# Editing a nanobody against a Streptomyces anti-sigma factor antagonist

Target, a Streptomyces anti-sigma factor antagonist: MGAMMRHPTYDIRERTVNDNTVIELSGELDLMASTELVACLDAVCEAVPSRLVLDLRRVTFLDCSGLALLCRIRNRLAGGRGQLLLVLDDTRHRRLLRLTGLSDTFDIVTDVATALTRTSPPGRSDTSADGGI

Starting nanobody, numbered sequentially: QVQLVESGGGLVRTGGSLRLSCAASGSIFGLFSTKWYRQAPGLQREWIATIVLQTLKQYASSVEGRFTGSRENEETVYLYLNNLEPEDTAVYYCEVLGFRGGKKYWGQGTQVTVSS

Predicted structure:
Amino acid sequence: MGAMMRHPTYDIRERTVNDNTVIELSGELDLMASTELVACLDAVCEAVPSRLVLDLRRVTFLDCSGLALLCRIRNRLAGGRGQLLLVLDDTRHRRLLRLTGLSDTFDIVTDVATALTRTSPPGRSDTSADGGI
Amino acid sequence: QVQLVESGGGLVRTGGSLRLSCAASGSIFGLFSTKWYRQAPGLQREWIATIVLQTLKQYASSVEGRFTGSRENEETVYLYLNNLEPEDTAVYYCEVLGFRGGKKYWGQGTQVTVSS
């Protein structure tokens, strides 16, 4: 009876910044966290209209399972014409992305303010050559 | 071990309002997504709303603009029903998505009856 429950090693929070939704992940983003978070993050992807900002600056550990989760999120958003922006400033985590060949896979910025000012044009018509239609 | 309780239903006149609640008891961590369904007599259960985390919300077209969901805390979600019509008469259910691989929990429902 007296066994102490361990605290979760990760957390997920929603923040509103200038009327934009930012999802903050914190703690250890490993196999256990990835397995437990996948259904929630899938629901987030389905609920966002066009862009998801994931703030990873409080992630203390990131491994290949965590990277696979991030790739899943990106792929789900891309399939629905959405965009994933990662806020990530930890040099070890950025190195992991580089070593696994994923540095160019994600749109990465170092702070939330930059993520919120980076507009993704809706923009399938932005490159149209016909100009006058 | 986890129990969900919908409450807040009742009898109201056309144009009236109700607040339904979906409350979890027991050890739920990460109550991430709540879906609301309703089932009128003789009809199939209809999805009407999804609330993810705090601000991410989706509504069926039949209720958009009249119903609003909100999360009170990690264990309680509300659904505000406004401008109710007789066609809204149904048993309302919540389904919550818990942590650990997306296990789902259902309540027993709360009756909403809208009189003309």
């Amino acid at each position: 009876m007296g066994a102490m429950m361990r605290h979760p090693t990760y957390d997920i929070r929603e923040r509103t910044v200038n009327d934009n939704t930012v999802i903050e992940l914190s703690g250890e983003l490993d196999l256990m966290a990835s397995t437990e978070l996948v259904a929630c993050l899938d629901a987030v992807c389905e609920a966002v209209p066009s862009r998801l900002v994931l703030d990873l600056r409080r992630v203390t550990f990131l491994d290949c399972s965590g990277l696979a989760l991030l790739c899943r999120i990106r792929n789900r958003l891309a399939g629905g014409r959405g965009q994933l922006l990662l806020v990530l400033d930890d040099t070890r985590h950025r190195r992991l992305l580089r070593l696994t060949g994923l540095s160019d896979t994600f749109d990465i910025v170092t702070d939330v303010a930059t993520a919120l000012t980076r507009t993704s044009p809706p923009g399938r018509s932005d490159t149209s050559a016909d100009g006058g239609i | 071990q986890v129990q969900l309780v919908e409450s807040g239903g009742g009898l109201v006149r056309t144009g009236g309002s109700l607040r339904l609640s979906c409350a979890a008891s027991g050890s739920i961590f990460g109550l991430f997504s709540t879906k609301w369904y309703r089932q009128a007599p003789g009809l199939q259960r209809e999805w009407i709303a999804t609330i993810v985390l705090q601000t991410l919300k989706q509504y069926a077209s039949s209720v958009e603009g009249r119903f609003t969901g909100s999360r009170e805390n990690e264990e309680t979600v509300y659904l505000y029903l406004n401008n109710l019509e007789p066609e809204d008469t149904a048993v309302y259910y919540c389904e919550v998505l818990g942590f650990r691989g997306g296990k789902k929990y259902w309540g027993q429902g709360t009756q909403v009856t809208v009189s003309s």

All structures and binding outcomes here are predictions from modelled interfaces, not measurements.

## Step 1: G102W

G102W, in the binder's CDR3, is predicted to bind far better and becomes the current lead. Glycine only grazes target A39. In a shifted pose, tryptophan lies against target H7, I12, E36 and C40 and hydrogen-bonds to Y10 and the E36 backbone. The indole probably suits this site because it combines a broad nonpolar face with a hydrogen-bond donor. Binder K35 also gains a salt bridge to target E46.

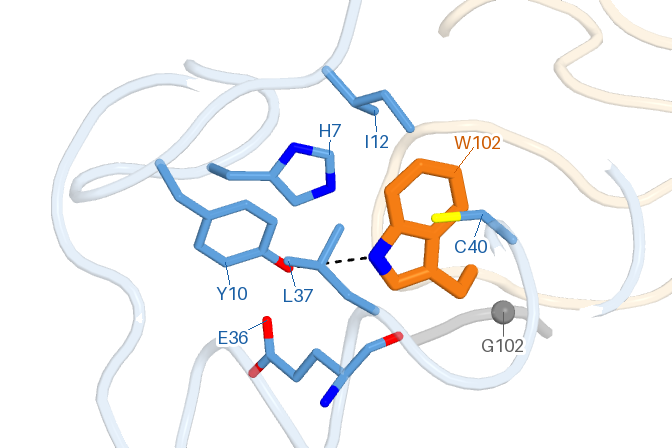
G102W near target H7, Y10, I12, E36 and C40 (blue), with the old residue (gray) overlaid on the pose of the new (orange). Each close-up shows one of several predicted models, with close polar atoms joined by dashes; only those that persist from model to model count as bonds in the text.

## Step 2: Q54N, L97T, R100K

Together, Q54N, L97T and R100K score far below the current lead. In the lead, Q54 in CDR2 makes a backbone hydrogen bond to target E14. In CDR3, L97 rests on target A39 and C40, while R100 has no stable partner. The variant cannot be placed reliably, and no single edit can be blamed.

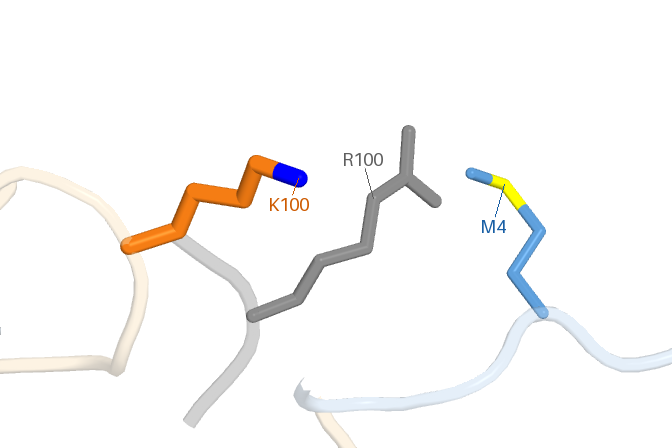
R100K near target M4, with the variant overlaid on the earlier pose.

## Step 3: F32L

F32L, in CDR1, sharply reduces predicted binding. Phenylalanine covers target I12, C40 and V44, whereas the leucine variant has no dependable pose. Both residues are hydrophobic, so this patch may need the ring's size and flat shape.

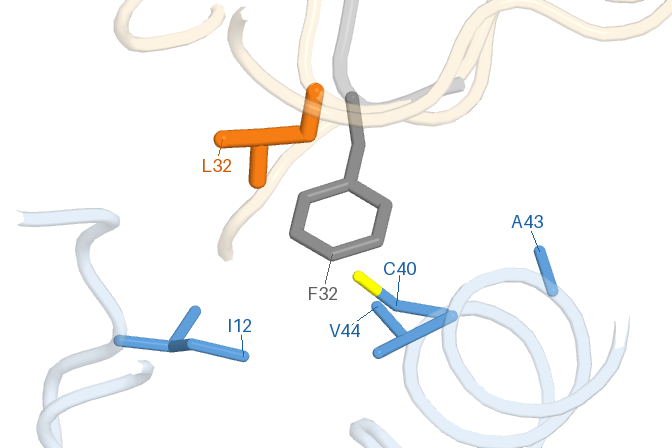
F32L beside target I12, C40 and V44.

## Step 4: Q58K

The calculation favors Q58K, in CDR2, which joins G102W in the current lead. Glutamine sits against target A47, while lysine only brushes E46 and A47. These contacts do not explain the gain, although attraction to the acidic E46 may contribute.

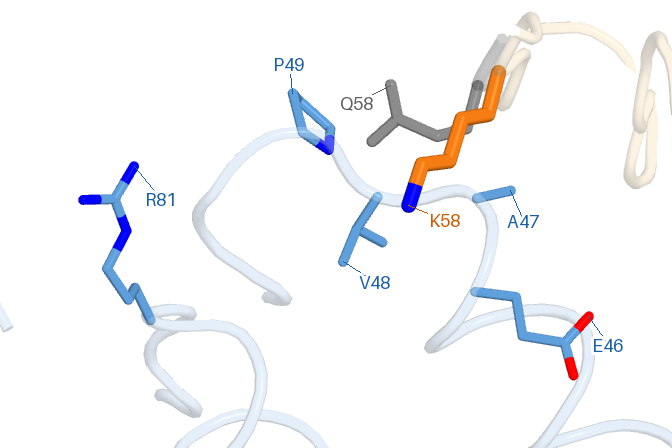
Q58K beside target E46, A47 and V48.

## Step 5: K35Y, Q54K, K58F

With K35Y, Q54K and K58F, the binder is predicted to bind much worse, and its placement is uncertain. Tyrosine cannot reproduce the salt bridge from K35, in CDR1, to target E46. That is a plausible cost, but it cannot be separated from the edits near target E14 and A47.

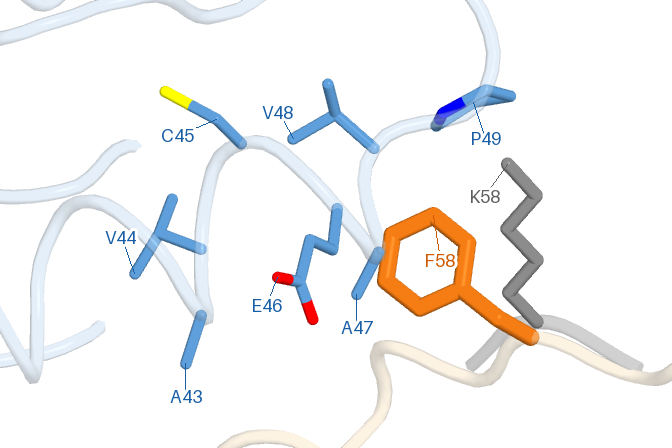
K58F near target E46 and A47, with the variant overlaid on the earlier pose.

## Step 6: F99Q

F99Q leaves predicted binding about the same, and the current lead keeps F99. This CDR3 residue leans on target R6 and makes a backbone hydrogen bond to H7. Glutamine holds no lasting contact, and binder W102 loses its bond to the target E36 backbone. These interactions appear to add little overall.

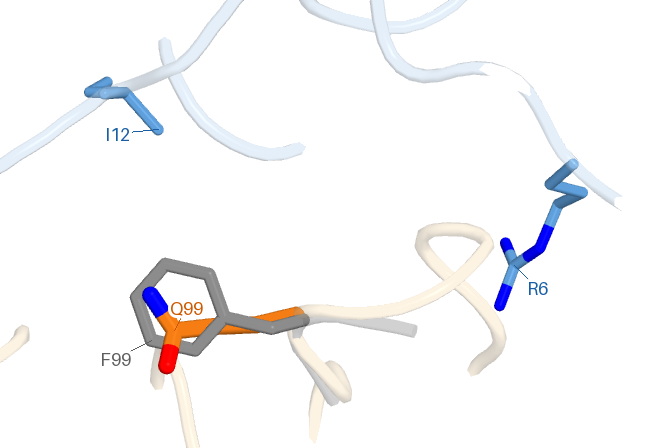
F99Q beside target R6 and I12.

## Step 7: F29L, Q54N, L56K

The combination of F29L, Q54N and L56K is strongly disfavored by the calculation. The binder adopts a different pose, with L29 in CDR1 meeting target I12, R13 and E14, while binder position 54 loses its backbone bond to E14. In CDR2, position 56 leaves target T21 and V48 for A47 and the E46 backbone. New contacts evidently need not make a better interface.

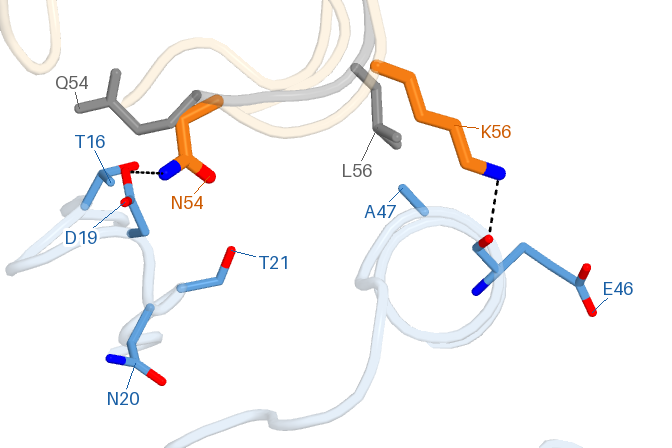
L56K and Q54N near target T16, D19, E46 and A47, with the old binder overlaid on the new pose.

## Step 8: L56N

L56N alone scores far below the current lead. Leucine nestles against target T21 and V48, but asparagine yields no reliable pose. The side chains are similar in size, which suggests that a polar amide is a poor match for this largely nonpolar site.

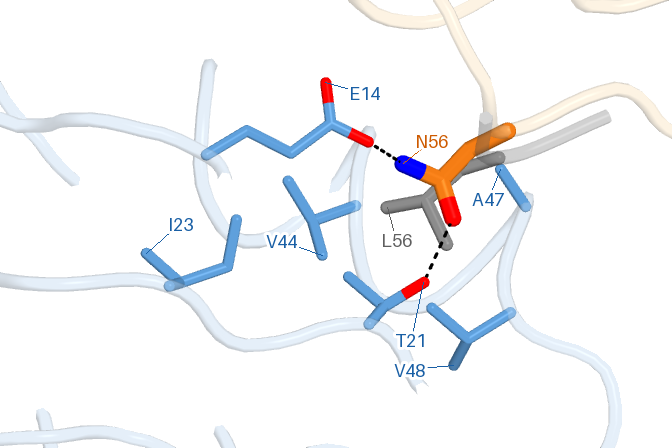
L56N among target T21, I23, V44 and V48.

## Step 9: L53Y

Predicted binding falls steeply with L53Y, in CDR2. Leucine contacts target E14, and tyrosine reaches R13 as well. Binder K58 gains a hydrogen bond to the target E46 backbone, while binder F99 loses its bond to target H7. Since losing that bond is tolerated in step 6, the contacts leave the drop unexplained.

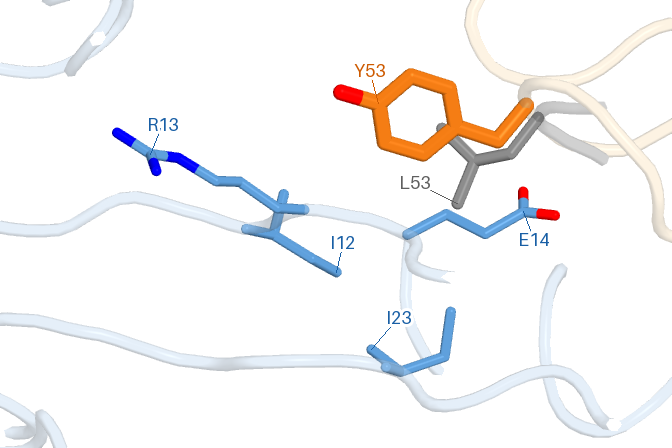
L53Y beside target R13 and E14.

## Step 10: L53K, T55Q, L97W

A variant carrying L53K, T55Q and L97W is predicted to bind far worse and has no trustworthy pose. In the lead, T55 hydrogen-bonds to target E14 and T21, a geometry that the longer glutamine may not match. The other edits replace leucines lying on target E14, A39 and C40, so the cause remains open.

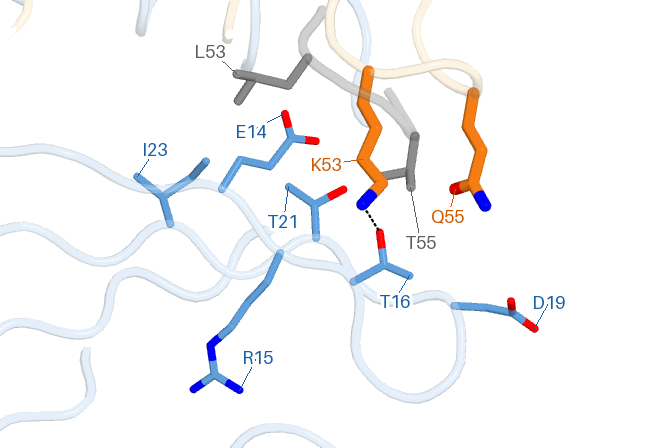
T55Q and L53K near target E14, T16 and T21.

## Step 11: L56T

The calculation heavily disfavors L56T. Leucine's contacts with target T21 and V48 give way to an uncertain pose. Threonine is smaller and more polar, so, as with asparagine, the likely problem is lost hydrophobic contact.

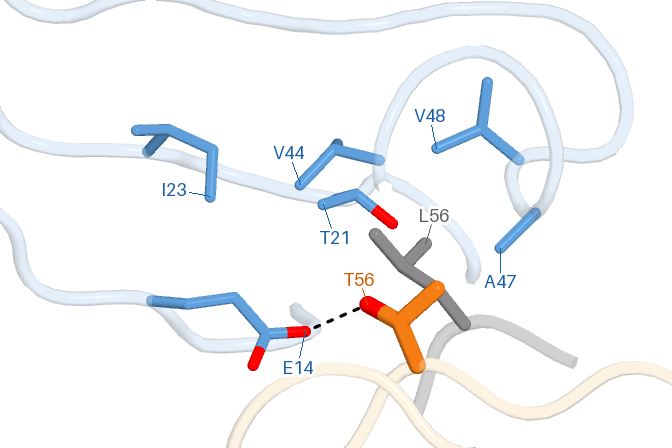
L56T among target T21, I23, A47 and V48.

## Step 12: F32Y

F32Y greatly reduces predicted binding. The pose shifts, and the ring loses its hold on target I12, C40 and V44. Binder T55 also loses its bond to target T21. Tyrosine adds only a hydroxyl, which is probably too bulky or too costly to bury here.

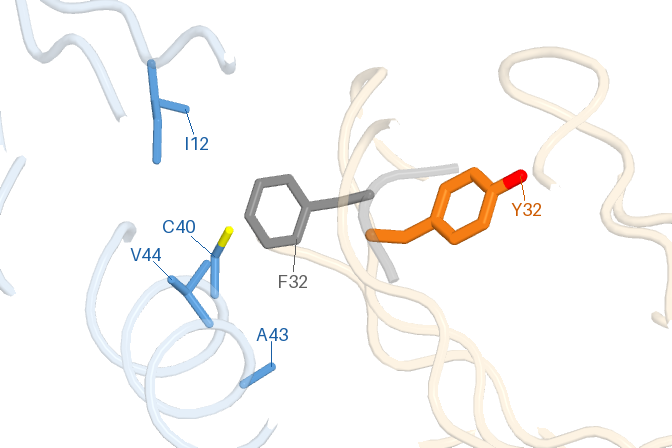
F32Y with target I12, C40, A43 and V44.

## Step 13: S33V, Q54D, L56Q

S33V, Q54D and L56Q jointly score far below the current lead, with no convincing pose. In the lead, S33 in CDR1 only skims target A43. Aspartate might repel target E14, and glutamine puts a polar group where leucine meets target T21 and V48, but neither effect is isolated.

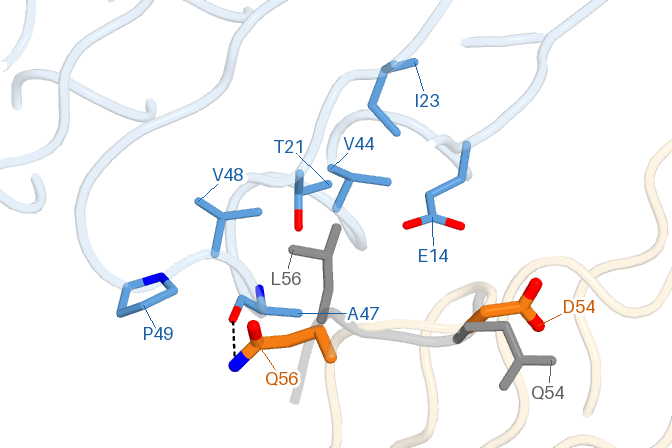
L56Q and Q54D near target E14, T21 and V48.

## Step 14: I28T, Q54S, L56I

With I28T, Q54S and L56I, predicted binding is improved, and all three enter the current lead. Position 28 in CDR1 has no stable contact before or after, and S54 keeps the backbone bond to target E14. I56 retains target T21 and V48 and adds I23 and A47. Binder V52 leaves target A47, while binder K58 gains a bond to the target E46 backbone. A snugger hydrophobic fit at 56 is plausible, though the gain belongs to the set.

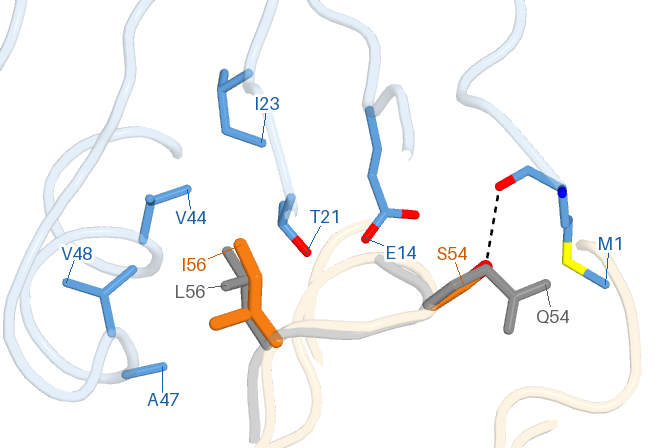
L56I and Q54S near target E14, T21, I23, A47 and V48.

## Step 15: L53G

L53G is predicted to bind much worse, so leucine stays. Glycine scarcely reaches target E14. Binder T55 also stops packing against that residue, and binder I56 loses target I23. Leucine may therefore help hold CDR2 in shape.

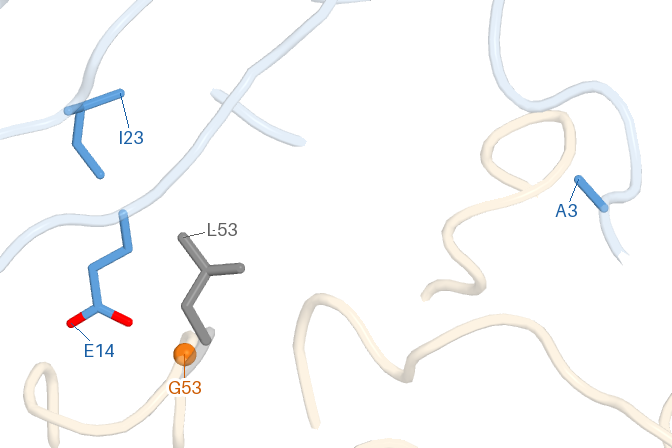
L53G near target E14 and I23.

## The design with I28T, Q54S, L56I, Q58K and G102W

The best design comes from step 14 and is predicted to bind far better than the start, with a confidently modelled interface.

Final sequence: QVQLVESGGGLVRTGGSLRLSCAASGSTFGLFSTKWYRQAPGLQREWIATIVLSTIKKYASSVEGRFTGSRENEETVYLYLNNLEPEDTAVYYCEVLGFRGWKKYWGQGTQVTVSS

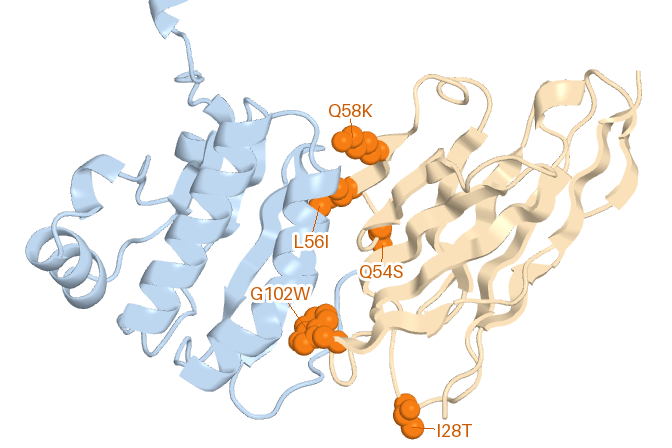
The final complex, with the target pale blue, the binder pale orange and the changed side chains as orange spheres.

## What the predictions favor

The predictions favor well-fitted hydrophobic side chains from all three binder loops. Tryptophan at 102, the clearest single gain, and phenylalanine at 32 share target I12 and C40. A branched aliphatic residue at 56 covers target T21 and V48, and leucine is preferred at 53, against target E14.

Around these, the best design keeps binder S54 and T55 bonded to target E14, binder K35 and K58 engaging target E46, and binder L97 on target A39 and C40. Of this group, only K58 is tested alone. Binder position 99 tolerates glutamine.

The calculation argues against polar residues at binder position 56, leucine or tyrosine at 32, and glycine or tyrosine at 53.